The target is an orphan protein from Gammaproteobacteria, or possibly one domain of it. Its binding site spans an acidic helical stretch, the loop preceding it and strands near both ends of the chain. The binder is a nanobody of 119 residues. Every structure and binding outcome described here is computed, not measured.

Target sequence: MITDITYQFESHTQASRFINELQHWDKQSVKAKLFAKSSMVKVSYEFDGKGFDYTCSDLDDLASAHKGAEY

Starting nanobody: EVQLVESGGGVVQPGGSLRLSCAASGSTSSIKRMYWYRQAAGIERELIATINRRGRATYVDSVKGRFTISRDNSENTMYLQMNSLRAEDTGLYYCAASVSSEGGSTAYWGQGTLVTVSS

This is the structural model for those sequences.
Amino acid sequence: MITDITYQFESHTQASRFINELQHWDKQSVKAKLFAKSSMVKVSYEFDGKGFDYTCSDLDDLASAHKGAEY
Amino acid sequence: EVQLVESGGGVVQPGGSLRLSCAASGSTSSIKRMYWYRQAAGIERELIATINRRGRATYVDSVKGRFTISRDNSENTMYLQMNSLRAEDTGLYYCAASVSSEGGSTAYWGQGTLVTVSS
């Protein structure tokens, strides 16, 4: 299952910090896209459907740490 | 702590409909995302639908267009409307939730409710 999640941040700077932190993740391959001057980040990853989706949960926590919330 | 209790399972003919409920209690204001999983006999539990706090839903392809997840945050209850049921939808249906806590999020699971699709 391909999961797409969009996070809204208060500023482009906060969205940028979120994307930069994703580069240091060692969990499932996660793709992220931030448009120029945007305060939104679209995150995509594949979940195999087995067990609890901890990737989604961890993304939500990381976004919240940068004052983002799921759109 | 959060407790999740599923209900609404039963026996239904192919093409029929059922509506499942998942009632949450305890520290419900900390609930973030909620999930429906199902488990057929001899198979690992699989995610079928998820819904965020704002009501945005995602489905696996096998249930898209047939199942609708929803939630009522004022009643702390999530629903799964299942239409056009097929024999392969038979299984134990579990509610799950991610809950905010110090140090991150924790997963909670319900006990399951049985859905049987059979002539």
């Amino acid at each position: 299952m391909i999961t797409d999640i969009t996070y809204q941040f208060e500023s482009h700077t906060q969205a940028s910090r979120f994307i930069n932190e994703l580069q240091h993740w060692d969990k499932q391959s996660v793709k992220a896209k931030l448009f120029a001057k945007s305060s939104m980040v679209k995150v995509s990853y594949e979940f195999d459907g087995k067990g609890f989706d901890y990737t989604c949960s961890d993304l939500d926590d990381l976004a919240s740490a940068h004052k983002g919330a799921e759109y | 702590e959060v407790q999740l209790v599923e209900s609404g399972g039963g026996v239904v003919q192919p093409g029929g409909s059922l509506r499942l409920s998942c009632a949450a209690s305890g520290s419900t204001s900390s609930i973030k995302r909620m999930y429906w999983y199902r488990q057929a006999a001899g198979i690992e539990r699989e995610l079928i639908a998820t819904i965020n706090r704002r009501g945005r839903a995602t489905y696996v392809d096998s249930v898209k267009g047939r199942f609708t997840i929803s939630r009522d945050n004022s009643e702390n209850t999530m629903y799964l409307q299942m239409n056009s049921l097929r024999a392969e939808d038979t299984g134990l249906y579990y509610c799950a939730a991610s809950v905010s806590s110090e140090g991150g999020s924790t997963a909670y699971w319900g006990q399951g409710t049985l859905v049987t699709v059979s002539s």

Residues are numbered sequentially along each chain, not by an antibody scheme. The target's loop includes Gly49 to Asp53, its helical stretch Tyr54 to Asp61, and its C-terminus Glu70 and Tyr71. Each mutant is made from and compared with the parent, the best design up to that point.

## Lys32Met/Arg33Ser/Ala97Asp

The predicted effect of Lys32Met/Arg33Ser/Ala97Asp on binding is unfavorable. In the parent's CDR1, Lys32 forms a salt bridge with target Asp61, and Arg33 with target Asp60 and Glu70, while Ala97 in CDR3 grazes target Phe52. The mutant cannot be placed reliably. Removing positive charge and adding an acid may suit this acidic surface poorly, although the mutations cannot be judged separately.

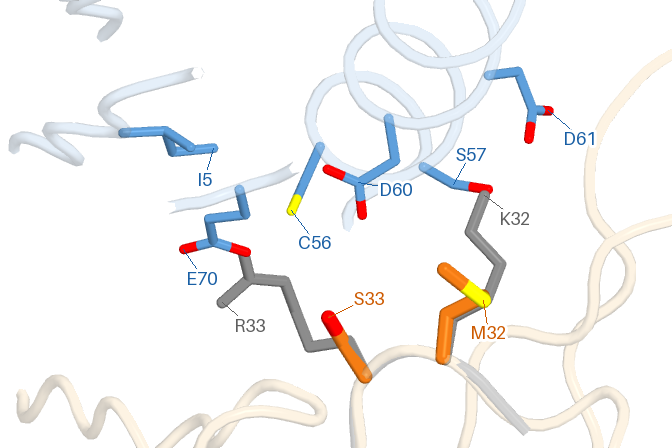
Arg33Ser and Lys32Met are overlaid on the parent's pose near target Asp60, Asp61 and Glu70, with old side chains gray, new ones orange and target residues blue. These views use one predicted model apiece and draw its polar contacts as dashes; the description keeps to bonds found in a majority of the models.

## Arg56Leu

Arg56Leu amounts to a neutral change in modelled binding, and the parent is kept. This CDR2 arginine only brushes target Tyr71, and leucine makes no consistent contact, so little appears to be lost.

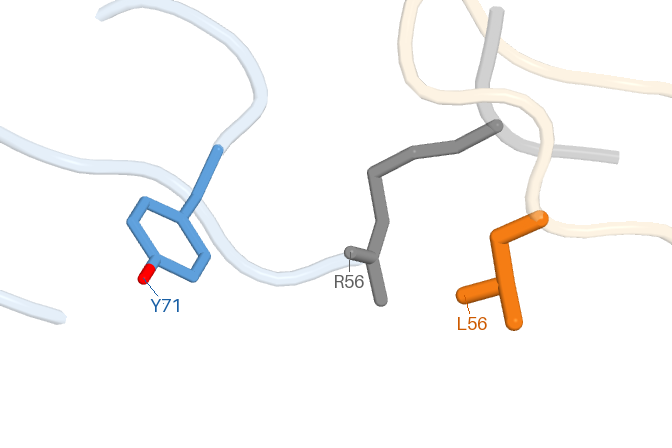
Arg56Leu is shown with target Tyr71.

## Ser105Thr

Against the parent, Ser105Thr is expected to bind better, and it is carried forward. Threonine retains this CDR3 position's hydrogen bond to target Asp61, adds one through the backbone and rests against target Ser57. Its extra methyl group plausibly supplies packing while the hydroxyl is preserved. Elsewhere, binder Asn52 gains a hydrogen bond to the backbone of target Tyr71, while the losses include binder Lys32's salt bridge.

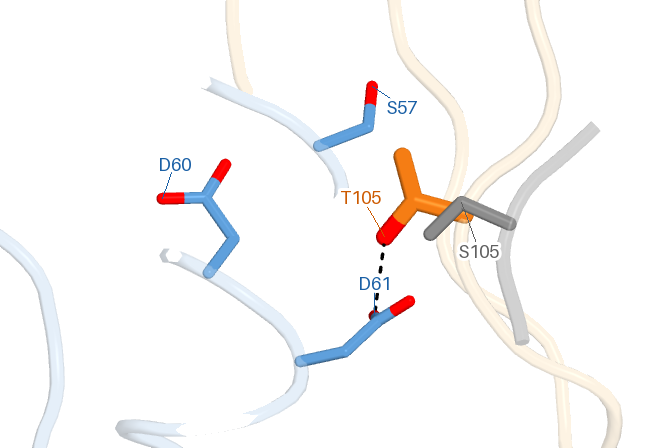
Ser105Thr is shown with target Ser57, Asp60 and Asp61.

## Gly104Glu

The computed effect of Gly104Glu on binding is unfavorable. Either residue makes only marginal contact with target Asp61, but the two hydrogen bonds gained with Ser105Thr disappear. Glutamate may restrict the CDR3 loop or be repelled by the acidic helix.

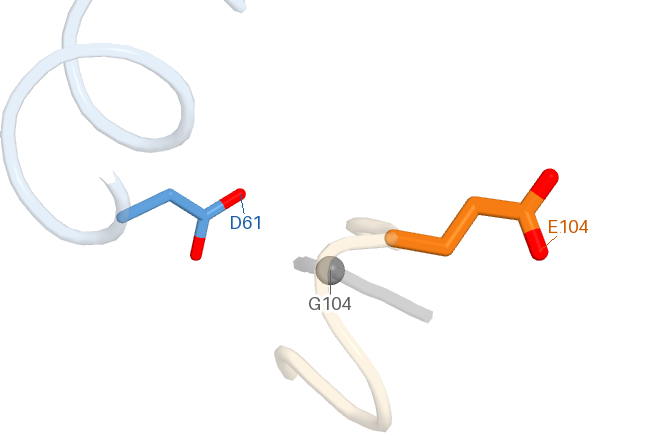
Gly104Glu is shown with target Asp61.

## Tyr35Lys/Asn52Phe/Arg56Ala

Tyr35Lys/Asn52Phe/Arg56Ala is a large predicted setback. In the parent, Tyr35 lies against target Phe52, Asn52 hydrogen-bonds to target Glu70 and Tyr71, and Arg56 is peripheral. No dependable complex emerges for the mutant, perhaps because aromatic packing and polar bonding are removed together.

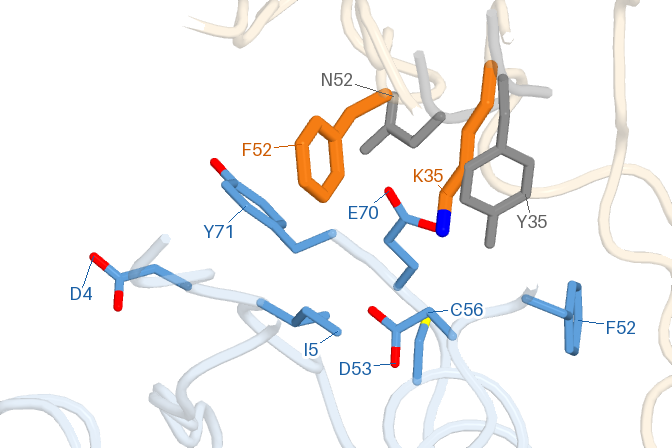
Asn52Phe and Tyr35Lys are shown with target Phe52, Glu70 and Tyr71.

## Tyr35Asn

Compared with the parent, Tyr35Asn is predicted to bind less well. The ring that meets target Phe52 is gone, and the binder's placement becomes uncertain. This single mutation suggests that a short polar amide cannot replace tyrosine's broad surface against a hydrophobic partner.

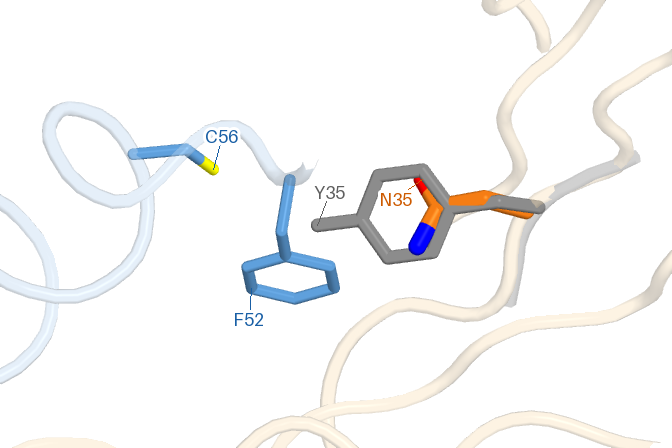
Tyr35Asn is shown with target Phe52 and Cys56.

## Ser98Ile

Ser98Ile has an unfavorable effect on modelled binding. The CDR3 serine touches target Phe52 only lightly, yet the isoleucine mutant has no well-defined binding geometry. Added bulk or the missing hydroxyl could be responsible, and the contacts do not distinguish them.

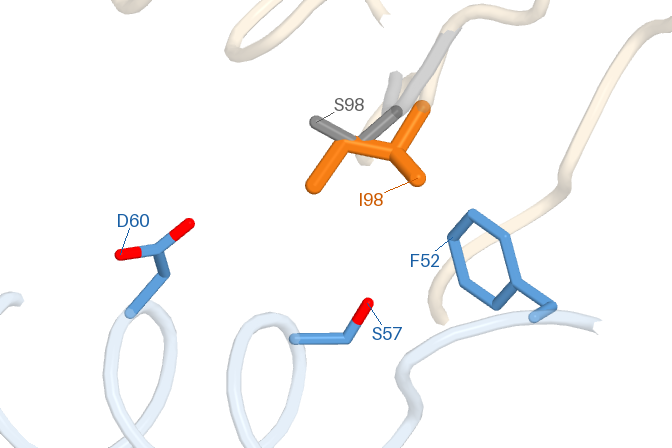
Ser98Ile is shown with target Phe52, Ser57 and Asp60.

## Ala107Pro

Ala107Pro is a large predicted improvement, and this mutant becomes the parent. Alanine in CDR3 contacts target Phe52, whereas proline also reaches target Tyr54. Proline rings sit well against aromatic faces, so the wider nonpolar contact is a likely explanation.

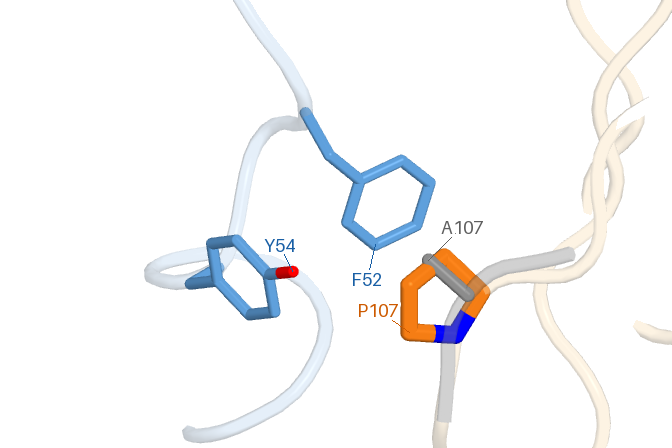
Ala107Pro is shown with target Phe52 and Tyr54.

## Arg54Val

Against the new parent, Arg54Val loses on predicted binding. The long CDR2 arginine lies against target Tyr71, which valine scarcely reaches, and binder Thr58 loses its contact with target Met1. Binder Arg33 and Arg56 gain interactions, but these apparently do not compensate for the reduced packing.

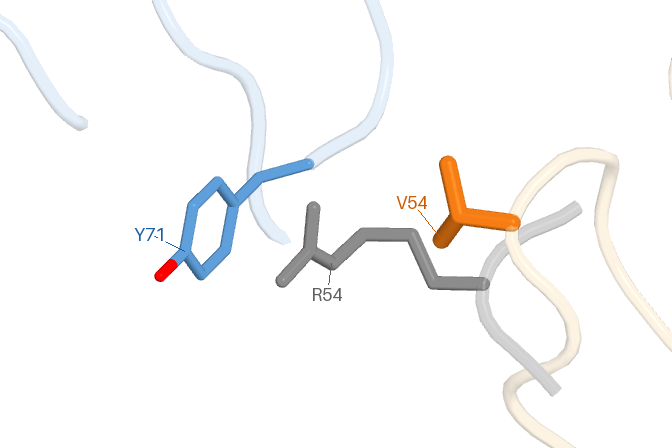
Arg54Val is shown with target Tyr71.

## Arg33Asp/Tyr35Ile/Asn52Tyr

The computed effect of Arg33Asp/Tyr35Ile/Asn52Tyr is strongly unfavorable. The parent's Arg33 and Asn52 both engage target Glu70, and its Tyr35 meets target Phe52. The mutant cannot be positioned with confidence. Charge reversal near an acid, loss of the ring at position 35 and crowding at position 52 could each contribute.

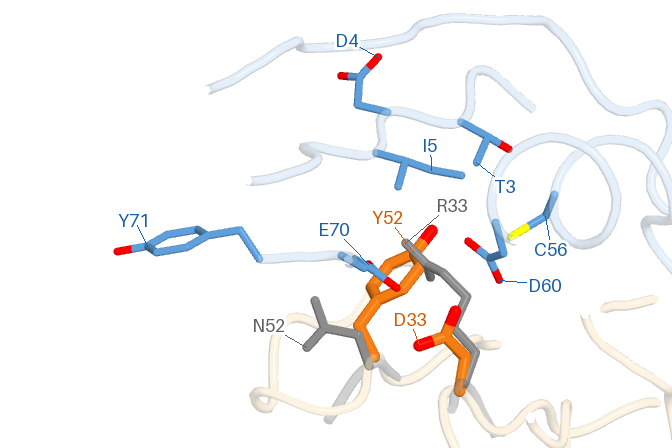
Asn52Tyr and Arg33Asp are overlaid on the parent's pose near target Asp60, Glu70 and Tyr71.

## Ser98Ala

Ser98Ala is a setback for predicted binding. Both residues merely graze target Phe52, so the contacts leave the result unexplained. Since small alanine and bulky isoleucine both fare worse than serine, the hydroxyl may matter more than size alone.

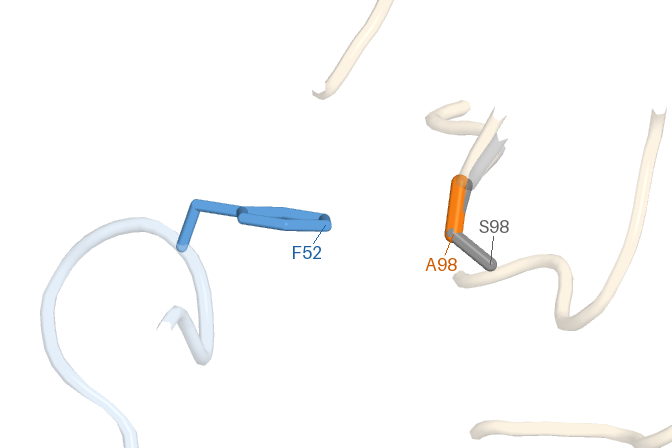
Ser98Ala is shown with target Phe52.

## Lys32Tyr/Asn52His/Gly104Tyr

Relative to the parent, Lys32Tyr/Asn52His/Gly104Tyr is expected to bind far less well. The parent's Lys32 rests on target Asp60, its Asn52 bonds to the target's C-terminal residues, and its Gly104 skims target Asp61. The mutant yields no reliable arrangement. New rings in all three CDRs may be hard to accommodate, but none can be singled out.

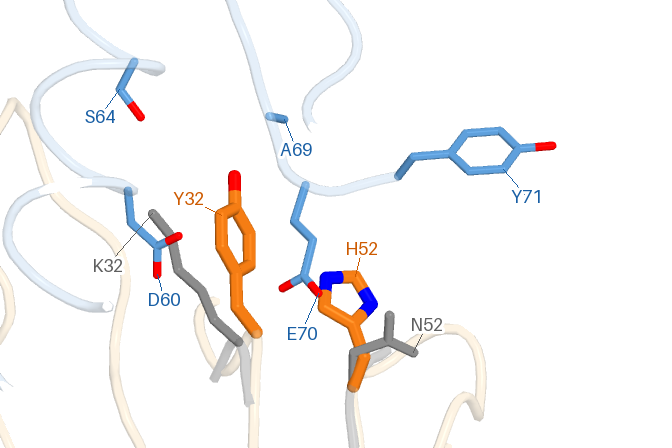
Asn52His and Lys32Tyr are overlaid on the parent's pose near target Asp60, Glu70 and Tyr71.

## Pro107Phe

Pro107Phe has essentially no effect on predicted binding, so proline stays. Phenylalanine keeps the contacts with target Phe52 and Tyr54 and extends to target Asp53 and Ser57, while binder Lys32 gains a salt bridge to target Asp60. However, binder Tyr35 loses its packing against target Phe52, possibly offsetting these gains. The tie suggests that reaching both aromatic rings matters more than proline's rigidity.

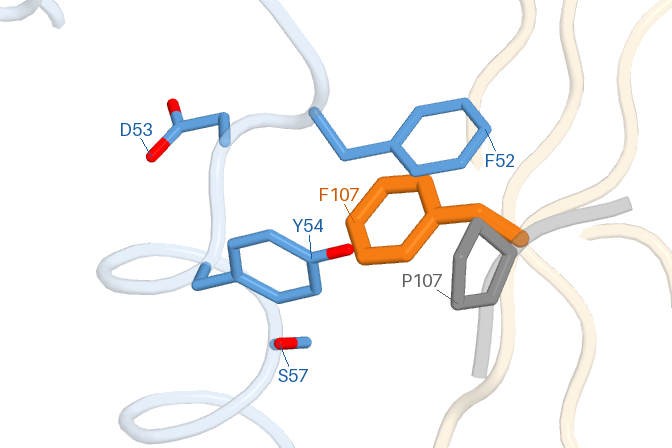
Pro107Phe is shown with target Phe52, Asp53, Tyr54 and Ser57.

## Arg54Lys/Tyr59Gly/Ser98Asp

Arg54Lys/Tyr59Gly/Ser98Asp represents a major setback in computed binding. Lysine retains little of arginine's contact with target Tyr71, and glycine gives up tyrosine's faint contact with target Met1, from which binder Thr58 also parts. Aspartate replaces the neutral serine beside target Phe52 and puts a negative charge near target Asp60. Repulsion and lost packing may act together.

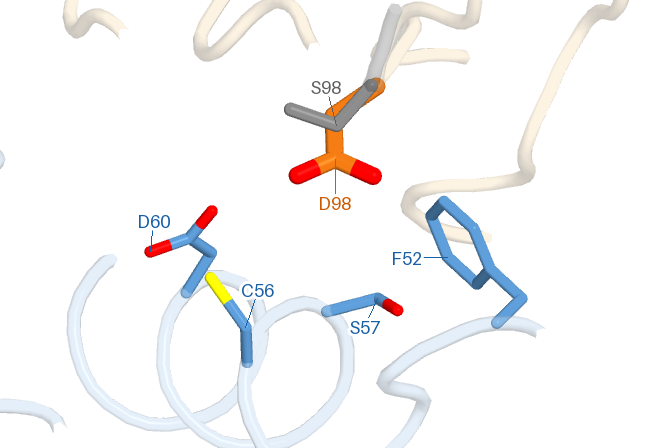
Ser98Asp is shown with target Phe52, Cys56, Ser57 and Asp60.

## Arg33Tyr/Asn52Ser/Arg56Gln

Against the parent, Arg33Tyr/Asn52Ser/Arg56Gln wins on predicted binding, and all three mutations are carried forward. Position 33 exchanges a salt bridge with target Glu70 for packing along target Cys56, Ser57 and Asp60, with a hydrogen bond to the last. Binder Ser52 keeps a hydrogen bond to target Glu70 but not asparagine's other contacts. Binder Gln56 brushes the same glutamate, where arginine had no stable partner.

Binder Tyr35 and Tyr37 also gain hydrogen bonds to the backbone of target Asp53, while binder Thr105 loses its bonds to target Asp61. A better fit across the helix and loop may explain the gain, which belongs to the mutations as a set.

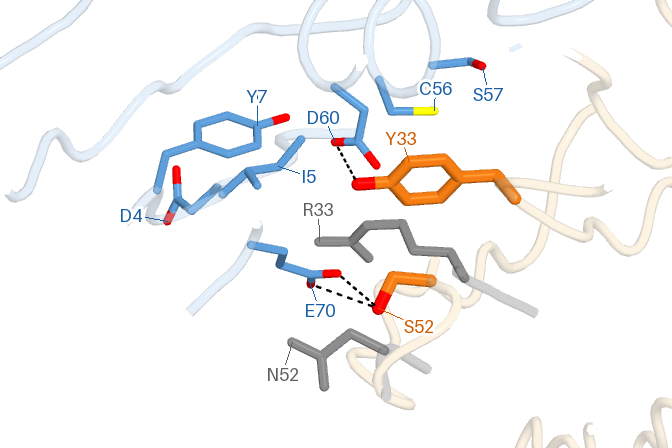
Arg33Tyr and Asn52Ser are shown with target Cys56, Ser57, Asp60 and Glu70.

## Lys32Arg/Tyr33Arg/Gln56Arg

The modelled effect of Lys32Arg/Tyr33Arg/Gln56Arg on binding is strongly unfavorable. Position 32 trades its salt bridge with target Asp61 for contacts with target Asp60 and Ser64. Binder Arg33 pairs with target Glu70 again but lacks tyrosine's hold on target Ser57 and Asp60, and binder Arg56 just reaches target Thr6. Binder Thr105 recovers its bonds to target Asp61, while the recently gained bonds to target Asp53 vanish. Even on an acidic surface, added positive charge seems a poor substitute for fit.

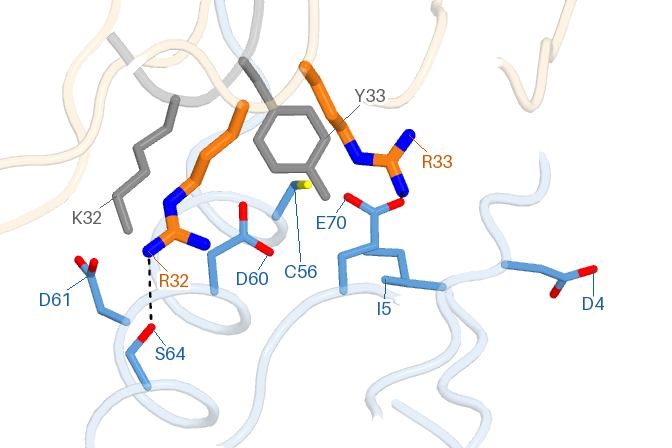
Tyr33Arg and Lys32Arg are shown with target Cys56, Asp60, Asp61, Ser64 and Glu70.

## Arg54Ile

Arg54Ile is predicted to be a neutral change, and arginine is retained. Isoleucine loses a hydrogen bond to the backbone of target Glu70 but preserves the packing against target Glu70 and Tyr71. Taken with valine, tested in an earlier parent, this suggests that reaching the tyrosine counts for more than charge.

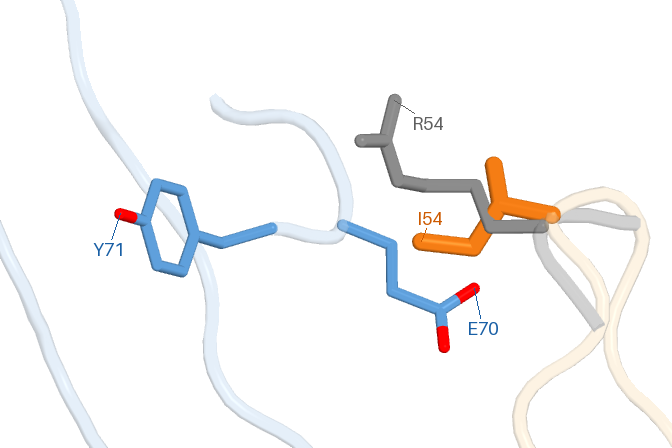
Arg54Ile is shown with target Glu70 and Tyr71.

## The resulting design

The best design overall is Arg33Tyr/Asn52Ser/Arg56Gln/Ser105Thr/Ala107Pro. It is predicted to bind far better than the starting nanobody, with a confidently modelled interface.

Final sequence: EVQLVESGGGVVQPGGSLRLSCAASGSTSSIKYMYWYRQAAGIERELIATISRRGQATYVDSVKGRFTISRDNSENTMYLQMNSLRAEDTGLYYCAASVSSEGGTTPYWGQGTLVTVSS

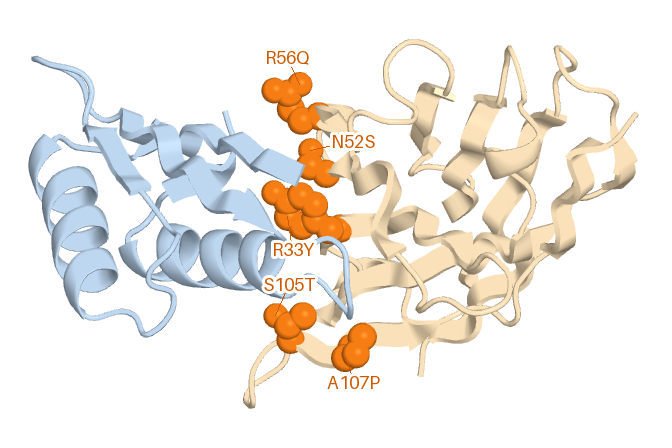
The final complex is shown with the target in pale blue, the binder in pale orange and side chains that differ from the start as orange spheres.

The predictions favor a binder that surrounds target Phe52 with rings: Tyr35, framework Trp109, and proline or phenylalanine at position 107, which also reaches target Tyr54. Framework Tyr37 and Leu47 hydrogen-bond to the backbone of the target's loop, although their contributions, like that of Trp109, are untested by mutation. Along the helix, the preferred binder residues are threonine at 105, serine at 98 and tyrosine at 33, the last in combination with Ser52 and Gln56. At the target's C-terminus, the models favor a small hydrogen-bonding residue at binder position 52 for target Glu70, and a side chain at 54 that packs against target Tyr71. Binder position 56 appears more tolerant.

The predictions disfavor acidic residues at binder positions 98 and 104, nonpolar replacements for its Ser98, loss of its Tyr35 ring, and combinations that put a ring at its position 52 or add arginines at the expense of packing along the target's helix.